The starting design is a 71-residue helical minibinder directed against a DUF5655 domain-containing protein from Eubacteriales.

Target sequence: MSIEELMFFQGMPQMLPIYTTLLEQLTRRHPDITVKVSKTQISLRNRYVFAAVSLPWRKVKGWPTEYLLLTFGLSHHREHPRIVQAVEPYPNRWTHHVLLTHPNQVDQTILDWVEEAYQFALVK

Starting binder sequence: MKKNLFEKIKEDPILEGYVFEYLKSEMDEENELPESVLDKMEKKLSELEIFSIIFIAEEIFERLLKKYKEQ

Folding the sequences together gives this model.
């Protein structure tokens, strides 16, 4: 874990265990994943960004005040109760957004979705 | 019928300009967050739409740059 990754969480350190849980599971399966820390997100990439995490930007009505936002990209629209919104920023590019509030929410459902995103990023 | 976000941006040259300026600063790795540009984007886009743009920034930026070169 880099210093940049740690510093990203300094404003909300209680979200760090969610990120470390996710990163450990993903890197165990895919040691080739590279991490880029920016002001707005930590992105995970192989050929392209396939997943990213963000901290709360502004209050959103109906959302918890503390969460880690997981974003993953697919070529199609996936609907699921855990996906709070899906956005198509470009044709056949769908970002899916999930609110995570505890490390135990990084379960097989999340890992399967991120795996699908990983595979899509390799071939898109 | 819903338009994808990229079409929504293309139909609004003022918004497209703000998006391009933000993405340019991200690609150039500037030290400052362009908060005034983000504030302007937020008047037209939701937070998740903005995060979505940031998520695929390289793909959107390359396409906008190509568009501008062809003009």
């Amino acid at each position: 874990m880099s210093i940049e990754e740690l510093m990203f969480f300094q404003g909300m350190p209680q979200m760090l265990p969610i990120y470390t849980t996710l990163l450990e599971q993903l890197t165990r399966r895919h040691p080739d994943i590279t991490v880029k820390v920016s002001k707005t997100q930590i992105s995970l990439r192989n050929r392209y960004v396939f997943a990213a995490v963000s901290l709360p930007w502004r209050k959103v009505k109906g959302w918890p005040t503390e969460y880690l936002l997981l974003t993953f990209g697919l070529s199609h629209h996936r609907e699921h109760p855990r996906i709070v919104q899906a956005v198509e920023p470009y044709p056949n590019r769908w970002t899916h957004h999930v609110l995570l509030t505890h490390p135990n929410q990084v379960d097989q459902t999340i890992l399967d979705w991120v795996e699908e995103a990983y595979q899509f990023a390799l071939v898109k | 019928m819903k338009k994808n976000l990229f079409e929504k941006i293309k139909e609004d040259p003022i918004l497209e300009g703000y998006v391009f300026e933000y993405l340019k600063s991200e690609m150039d790795e500037e030290n400052e967050l362009p908060e005034s540009v983000l504030d302007k984007m937020e008047k037209k886009l939701s937070e998740l739409e903005i995060f979505s743009i940031i998520f695929i920034a390289e793909e959107i930026f390359e396409r906008l740059l190509k568009k501008y070169k062809e003009q």

Binder helix 4 lies across the target's strands, with L48, F51, S52 and F55 facing the sheet. At one edge, binder residues 4 to 6 run alongside the target's E88–P91 loop; at another, helix 3 meets target W57 and R58. All structures and outcomes described here are computed, and none has been measured. Each mutant is built from, and compared with, the best design so far, called the reference.

## Mutant 1: L48V/F55Y

L48V/F55Y scores level with the reference. In helix 4, the shorter V48 trades target L69 for V87, while Y55 keeps the phenylalanine's contacts and adds hydrogen bonds to the target backbone. The two effects cannot be separated here, and neither mutation is retained.

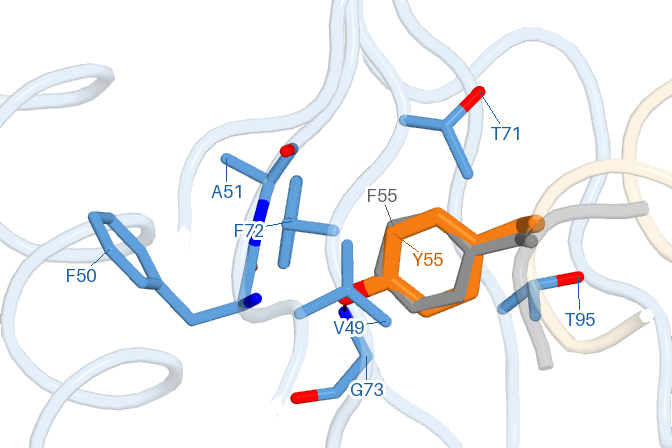
F55Y beside target V49, F50, A51 and G73, with the old side chain gray, the new one orange and target residues blue. These views use one predicted model apiece and draw its polar contacts as dashes; a bond that most other predictions lack is treated as absent in the text.

## Mutant 2: N4E/R63Q

Predicted binding is essentially unchanged by N4E/R63Q. E4 adds target Y90 to its contacts, whereas Q63, in helix 4, loses the arginine's hydrogen bond to that tyrosine. The bond may be dispensable, or its loss offset. The reference stands.

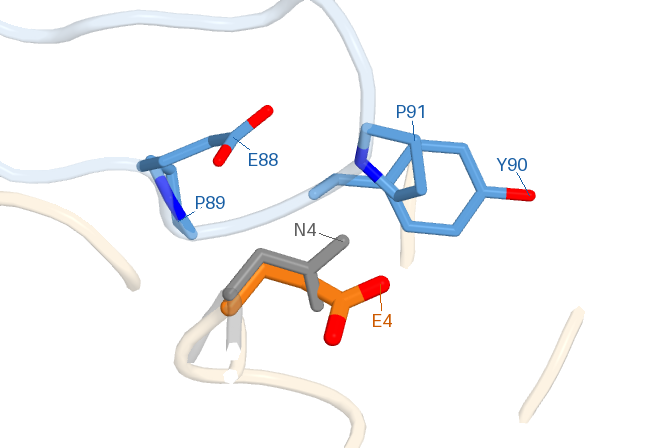
N4E beside target E88, P89, Y90 and P91.

## Mutant 3: L5D

L5D underperforms in silico and is dropped. The helix 1 leucine rests against target V87 and P89, whereas aspartate reaches only Y90, and binder residues 5 and 6 lose their backbone hydrogen bonds to the target. A nonpolar side chain probably holds this segment in register.

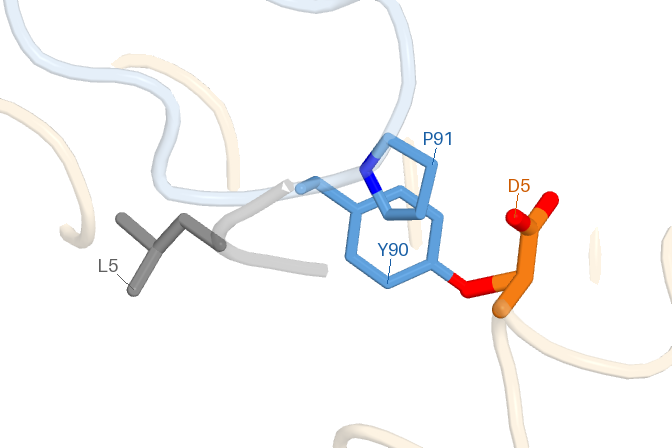
L5D near target Y90 and P91, with the old binder overlaid on the new pose.

## Mutant 4: E26L

E26L makes no appreciable difference to the score and is not kept. The helix 2 glutamate only grazes target S38 and T40, and leucine finds no lasting partner, so little seems at stake in this pose.

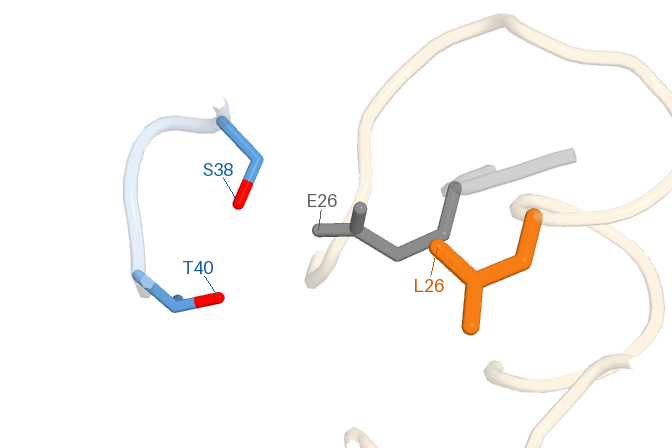
E26L near target S38 and T40.

## Mutant 5: E30P

With E30P, the design again matches the reference, which is retained. This loop position goes from no persistent contact to brushing target S38, and apparently tolerates proline's restricted backbone.

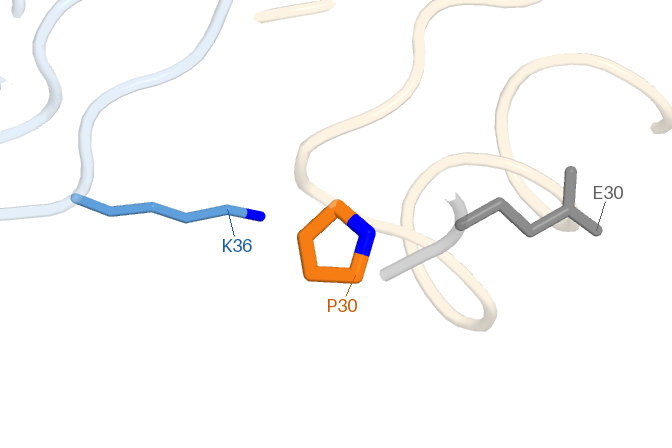
E30P near target K36, with the old binder overlaid on the new pose.

## Mutant 6: L33D/D39A

L33D/D39A scores below the reference and is discarded. Loop residue L33 only skims target K39, and D39 in helix 3 has no regular partner; neither replacement engages the target. Direct contacts do not explain the decline.

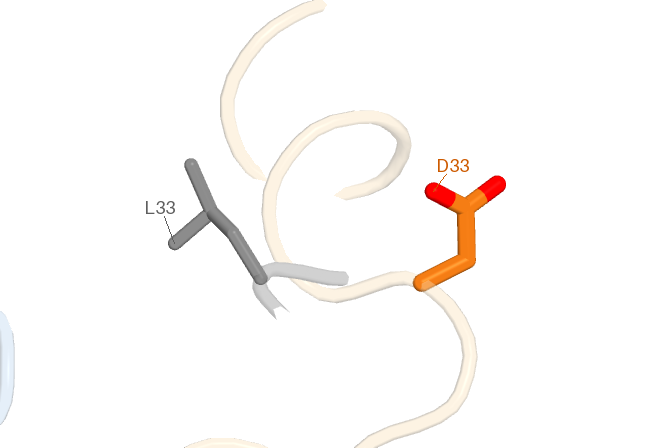
L33D, with the old binder overlaid on the new pose and no target residue close enough to draw.

## Mutant 7: I54R/E58L

Predicted binding is weaker for I54R/E58L, which is set aside. In helix 4, R54 still reaches target T40 and Q41 and adds W57, but L58 cannot replace the glutamate's salt bridge to target R45. Losing that charge pair is a plausible cost, although the arginine may also contribute.

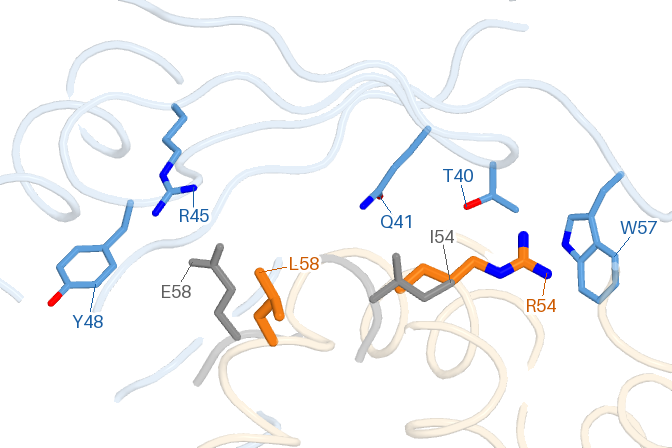
I54R and E58L among target T40, Q41, R45, Y48 and W57.

## Mutant 8: M27L/L48G

M27L/L48G outperforms the reference in silico and replaces it. Position 27, in helix 2, has no sustained target contact before or after. Glycine gives up the leucine's packing against target W63, L69, Q85 and H97, and its backbone instead hydrogen-bonds to Q85 and H97. Removing the side chain may let helix 4 approach the sheet more closely, though a contribution from L27 cannot be excluded.

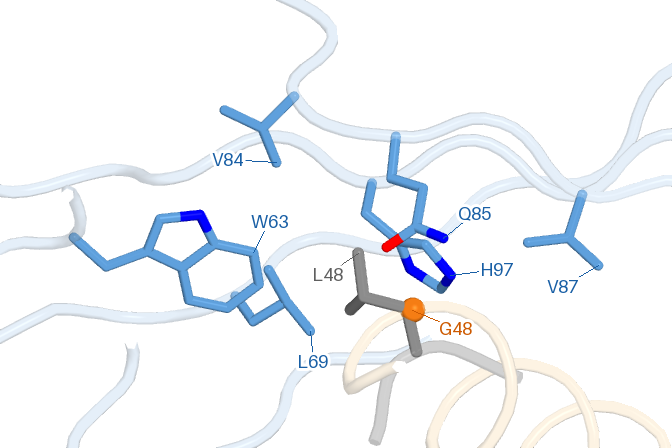
L48G facing target W63, L69, Q85 and H97.

## Mutant 9: F55Y

F55Y alone scores below the new reference and is not adopted. Tyrosine keeps the ring's packing and hydrogen-bonds to the backbone of target V49, F50, A51 and G73, but binder S52 loses its bond to target H97. The new bonds may not repay the cost of burying a hydroxyl. In mutant 1, the different residue at position 48 could have masked this cost.

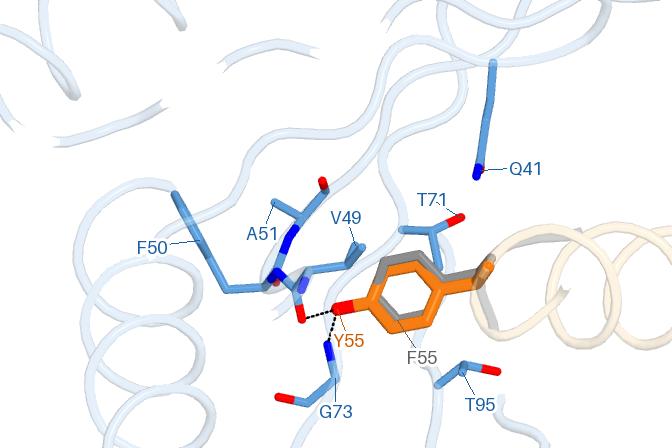
F55Y among target V49, F50, A51, T71, G73 and T95.

## Mutant 10: S52M/F55H

S52M/F55H falls far below the reference and is rejected. No reliable pose emerges, so the new contacts are unknown. Methionine would remove the serine's hydrogen bonds to target T95 and H97, and histidine would put a polar ring in the phenylalanine's site. Either could be responsible.

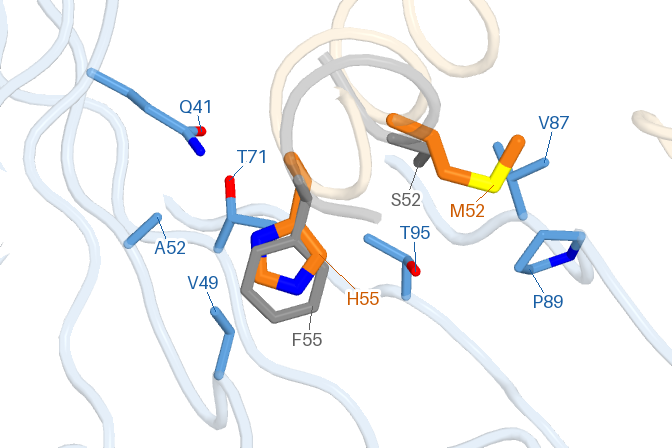
S52M and F55H near target V49, A52, T71, V87 and T95.

## Mutant 11: G48K

G48K weakens predicted binding, so glycine stays. Lysine lies against target Q85 and V87, but the backbone bonds to Q85 and H97 disappear, and binder L5 loses target V87. This supports the inference that close approach matters more here than side-chain packing.

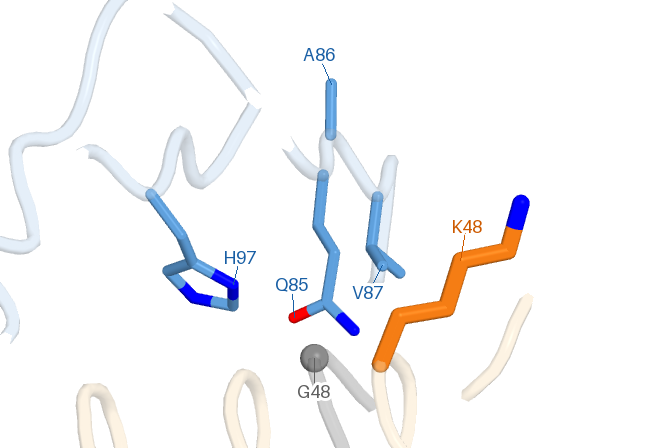
G48K beside target Q85, V87 and H97.

## Mutant 12: I54V

I54V scores above the reference and is carried forward. Isoleucine contacts target T40 and Q41, whereas valine contacts V49, and binder S25 and E26 gain hydrogen bonds with target K39. The smaller side chain may leave room for this target loop to settle against helix 2.

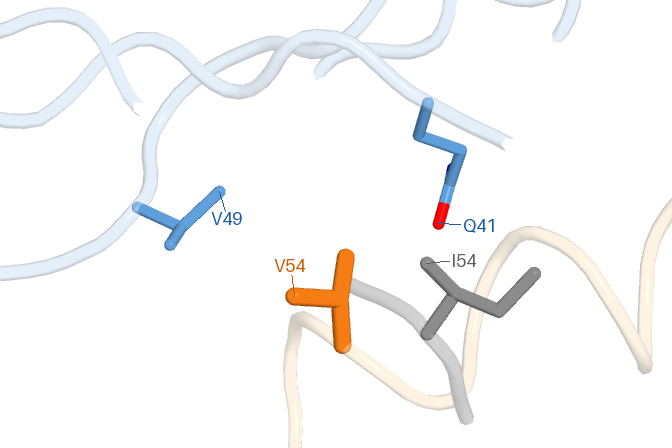
I54V near target Q41 and V49, with the old binder overlaid on the new pose.

## Mutant 13: E29N/E47I

Predicted binding is stronger with E29N/E47I, which becomes the reference. Loop residue N29 keeps its backbone bond to target K39 and adds a hydrogen bond to the backbone of V37. In helix 4, I47 gives up the glutamate's polar bonds to target W57 and R58, making nonpolar contact with both and with V60 and W63. Either change could supply the gain.

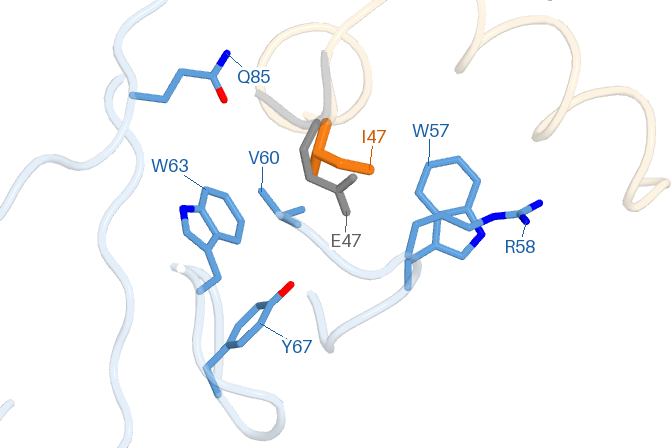
E47I against target W57, R58, V60 and W63.

## Mutant 14: N4T/I47E

N4T/I47E performs on a par with the reference and is not kept. T4 exchanges target P89 for P91. E47 restores its salt bridge to target R58, while binder E35 and D39 lose theirs. Position 47 seems to accept either chemistry, hinting that N29 drove the preceding gain, although N4T confounds the comparison.

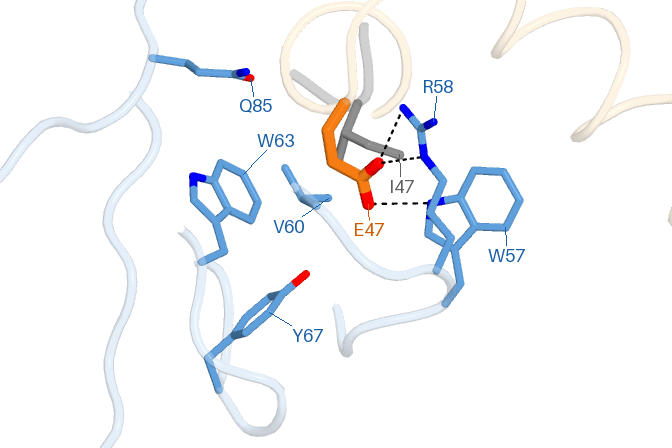
I47E beside target W57, R58, V60 and W63.

## Mutant 15: N31G/I56N

N31G/I56N underperforms in silico and is abandoned. G31 preserves the loop's backbone bond to target K39. In helix 4, N56 gains a hydrogen bond to target T95 but loses the isoleucine's contact with Y90. Reduced nonpolar packing or a more flexible loop could account for the result.

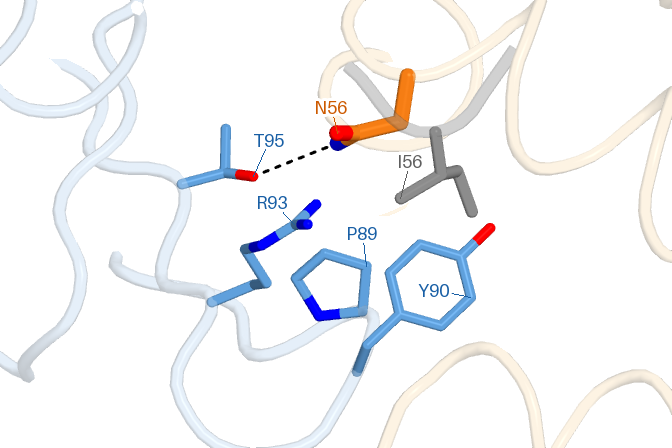
I56N near target P89, Y90, R93 and T95.

## Mutant 16: N29E/L33H

The reference outscores N29E/L33H and stays in place. E29 loses the asparagine's hydrogen bonds to target V37 and K39, while position 33 remains marginal to the interface. This fits a useful role for N29, but both mutants that replace L33 score lower, so the leucine may matter too.

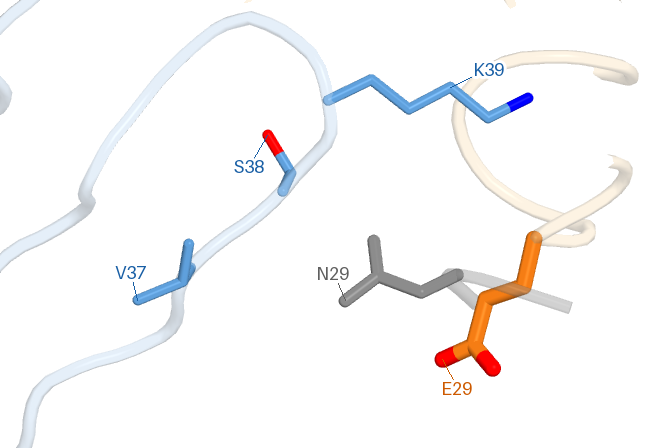
N29E beside target V37, S38 and K39.

## Mutant 17: L5F/E26Y

For L5F/E26Y, predicted binding is weaker, and neither mutation is kept. F5 retains target P89 but loses V87 and the backbone bond to E88. E26, peripheral at the time of mutant 4, now hydrogen-bonds along target S38–Q41; tyrosine abandons that network for K36 and S43. Both losses are plausible causes.

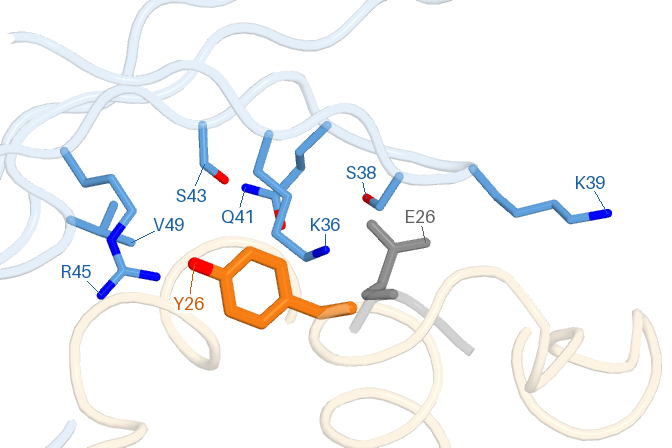
E26Y among target K36, S38, K39, Q41 and S43.

## Mutant 18: L5F/F51K

L5F/F51K scores far below the reference and is discarded. F5 stays against target V87 and P89, though without the backbone bond to E88. K51 hydrogen-bonds to target S54 but loses Q41 and replaces an aromatic ring beside W57 with a charge. The larger drop than in mutant 17 points tentatively to the lysine.

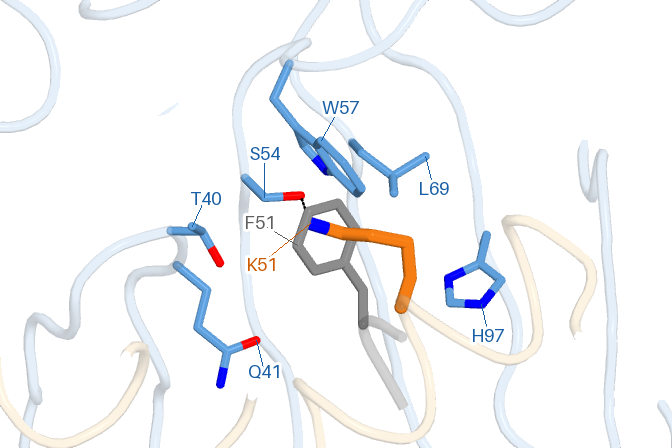
F51K among target Q41, S54, W57 and L69.

## Mutant 19: L38K

L38K makes predicted binding much weaker and is rejected. Both side chains touch target W57 from helix 3, although some hydrogen bonds from binder S25 and E26 are lost. The contacts do not readily explain so large a drop; repulsion from target R58 or poorer packing within the binder may contribute.

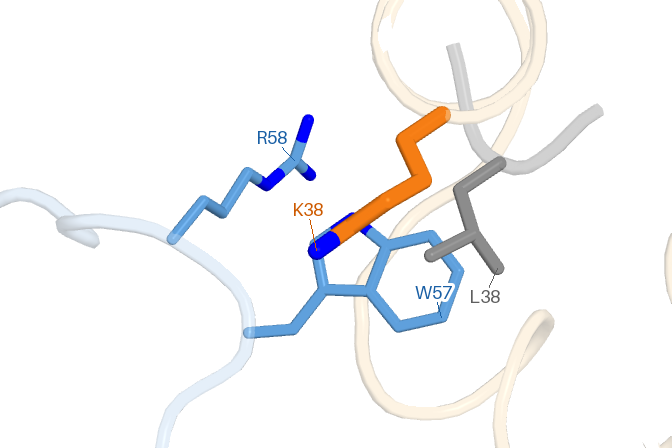
L38K beside target W57 and R58.

The best design overall is mutant 13, which carries M27L/E29N/E47I/L48G/I54V. It scores far above the starting design, and its interface is predicted with confidence.

Final binder sequence: MKKNLFEKIKEDPILEGYVFEYLKSELDNENELPESVLDKMEKKLSIGEIFSIVFIAEEIFERLLKKYKEQ

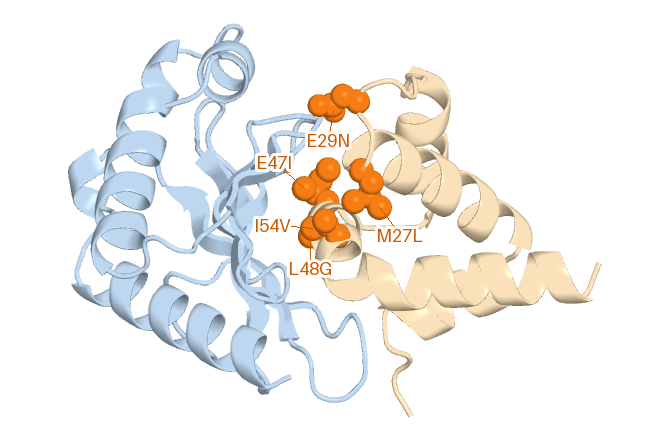
The final complex, with the target pale blue, the binder pale orange and side chains that differ from the start as orange spheres.

The predictions favor a binder whose helix 4 sits close to the target's sheet, with glycine at 48 near target Q85 and H97, valine at 54 against V49, and phenylalanine at 55 over V49–A52 and T71–G73. At the edges, they favor leucine at binder position 5 against target V87 and P89, and at 38 against W57.

Paired mutations give less certain support to binder F51 by target W57, S52 by T95 and H97, I56 by Y90, E58 opposite R45, and hydrogen bonds from E26 and N29 to the target's V37–Q41 stretch. Binder positions 4, 30, 47 and 63 appear more tolerant. The models disfavor aspartate at 5, lysine at 38 or 48 and probably at 51, polar rings at 55, and possibly any loss of L33.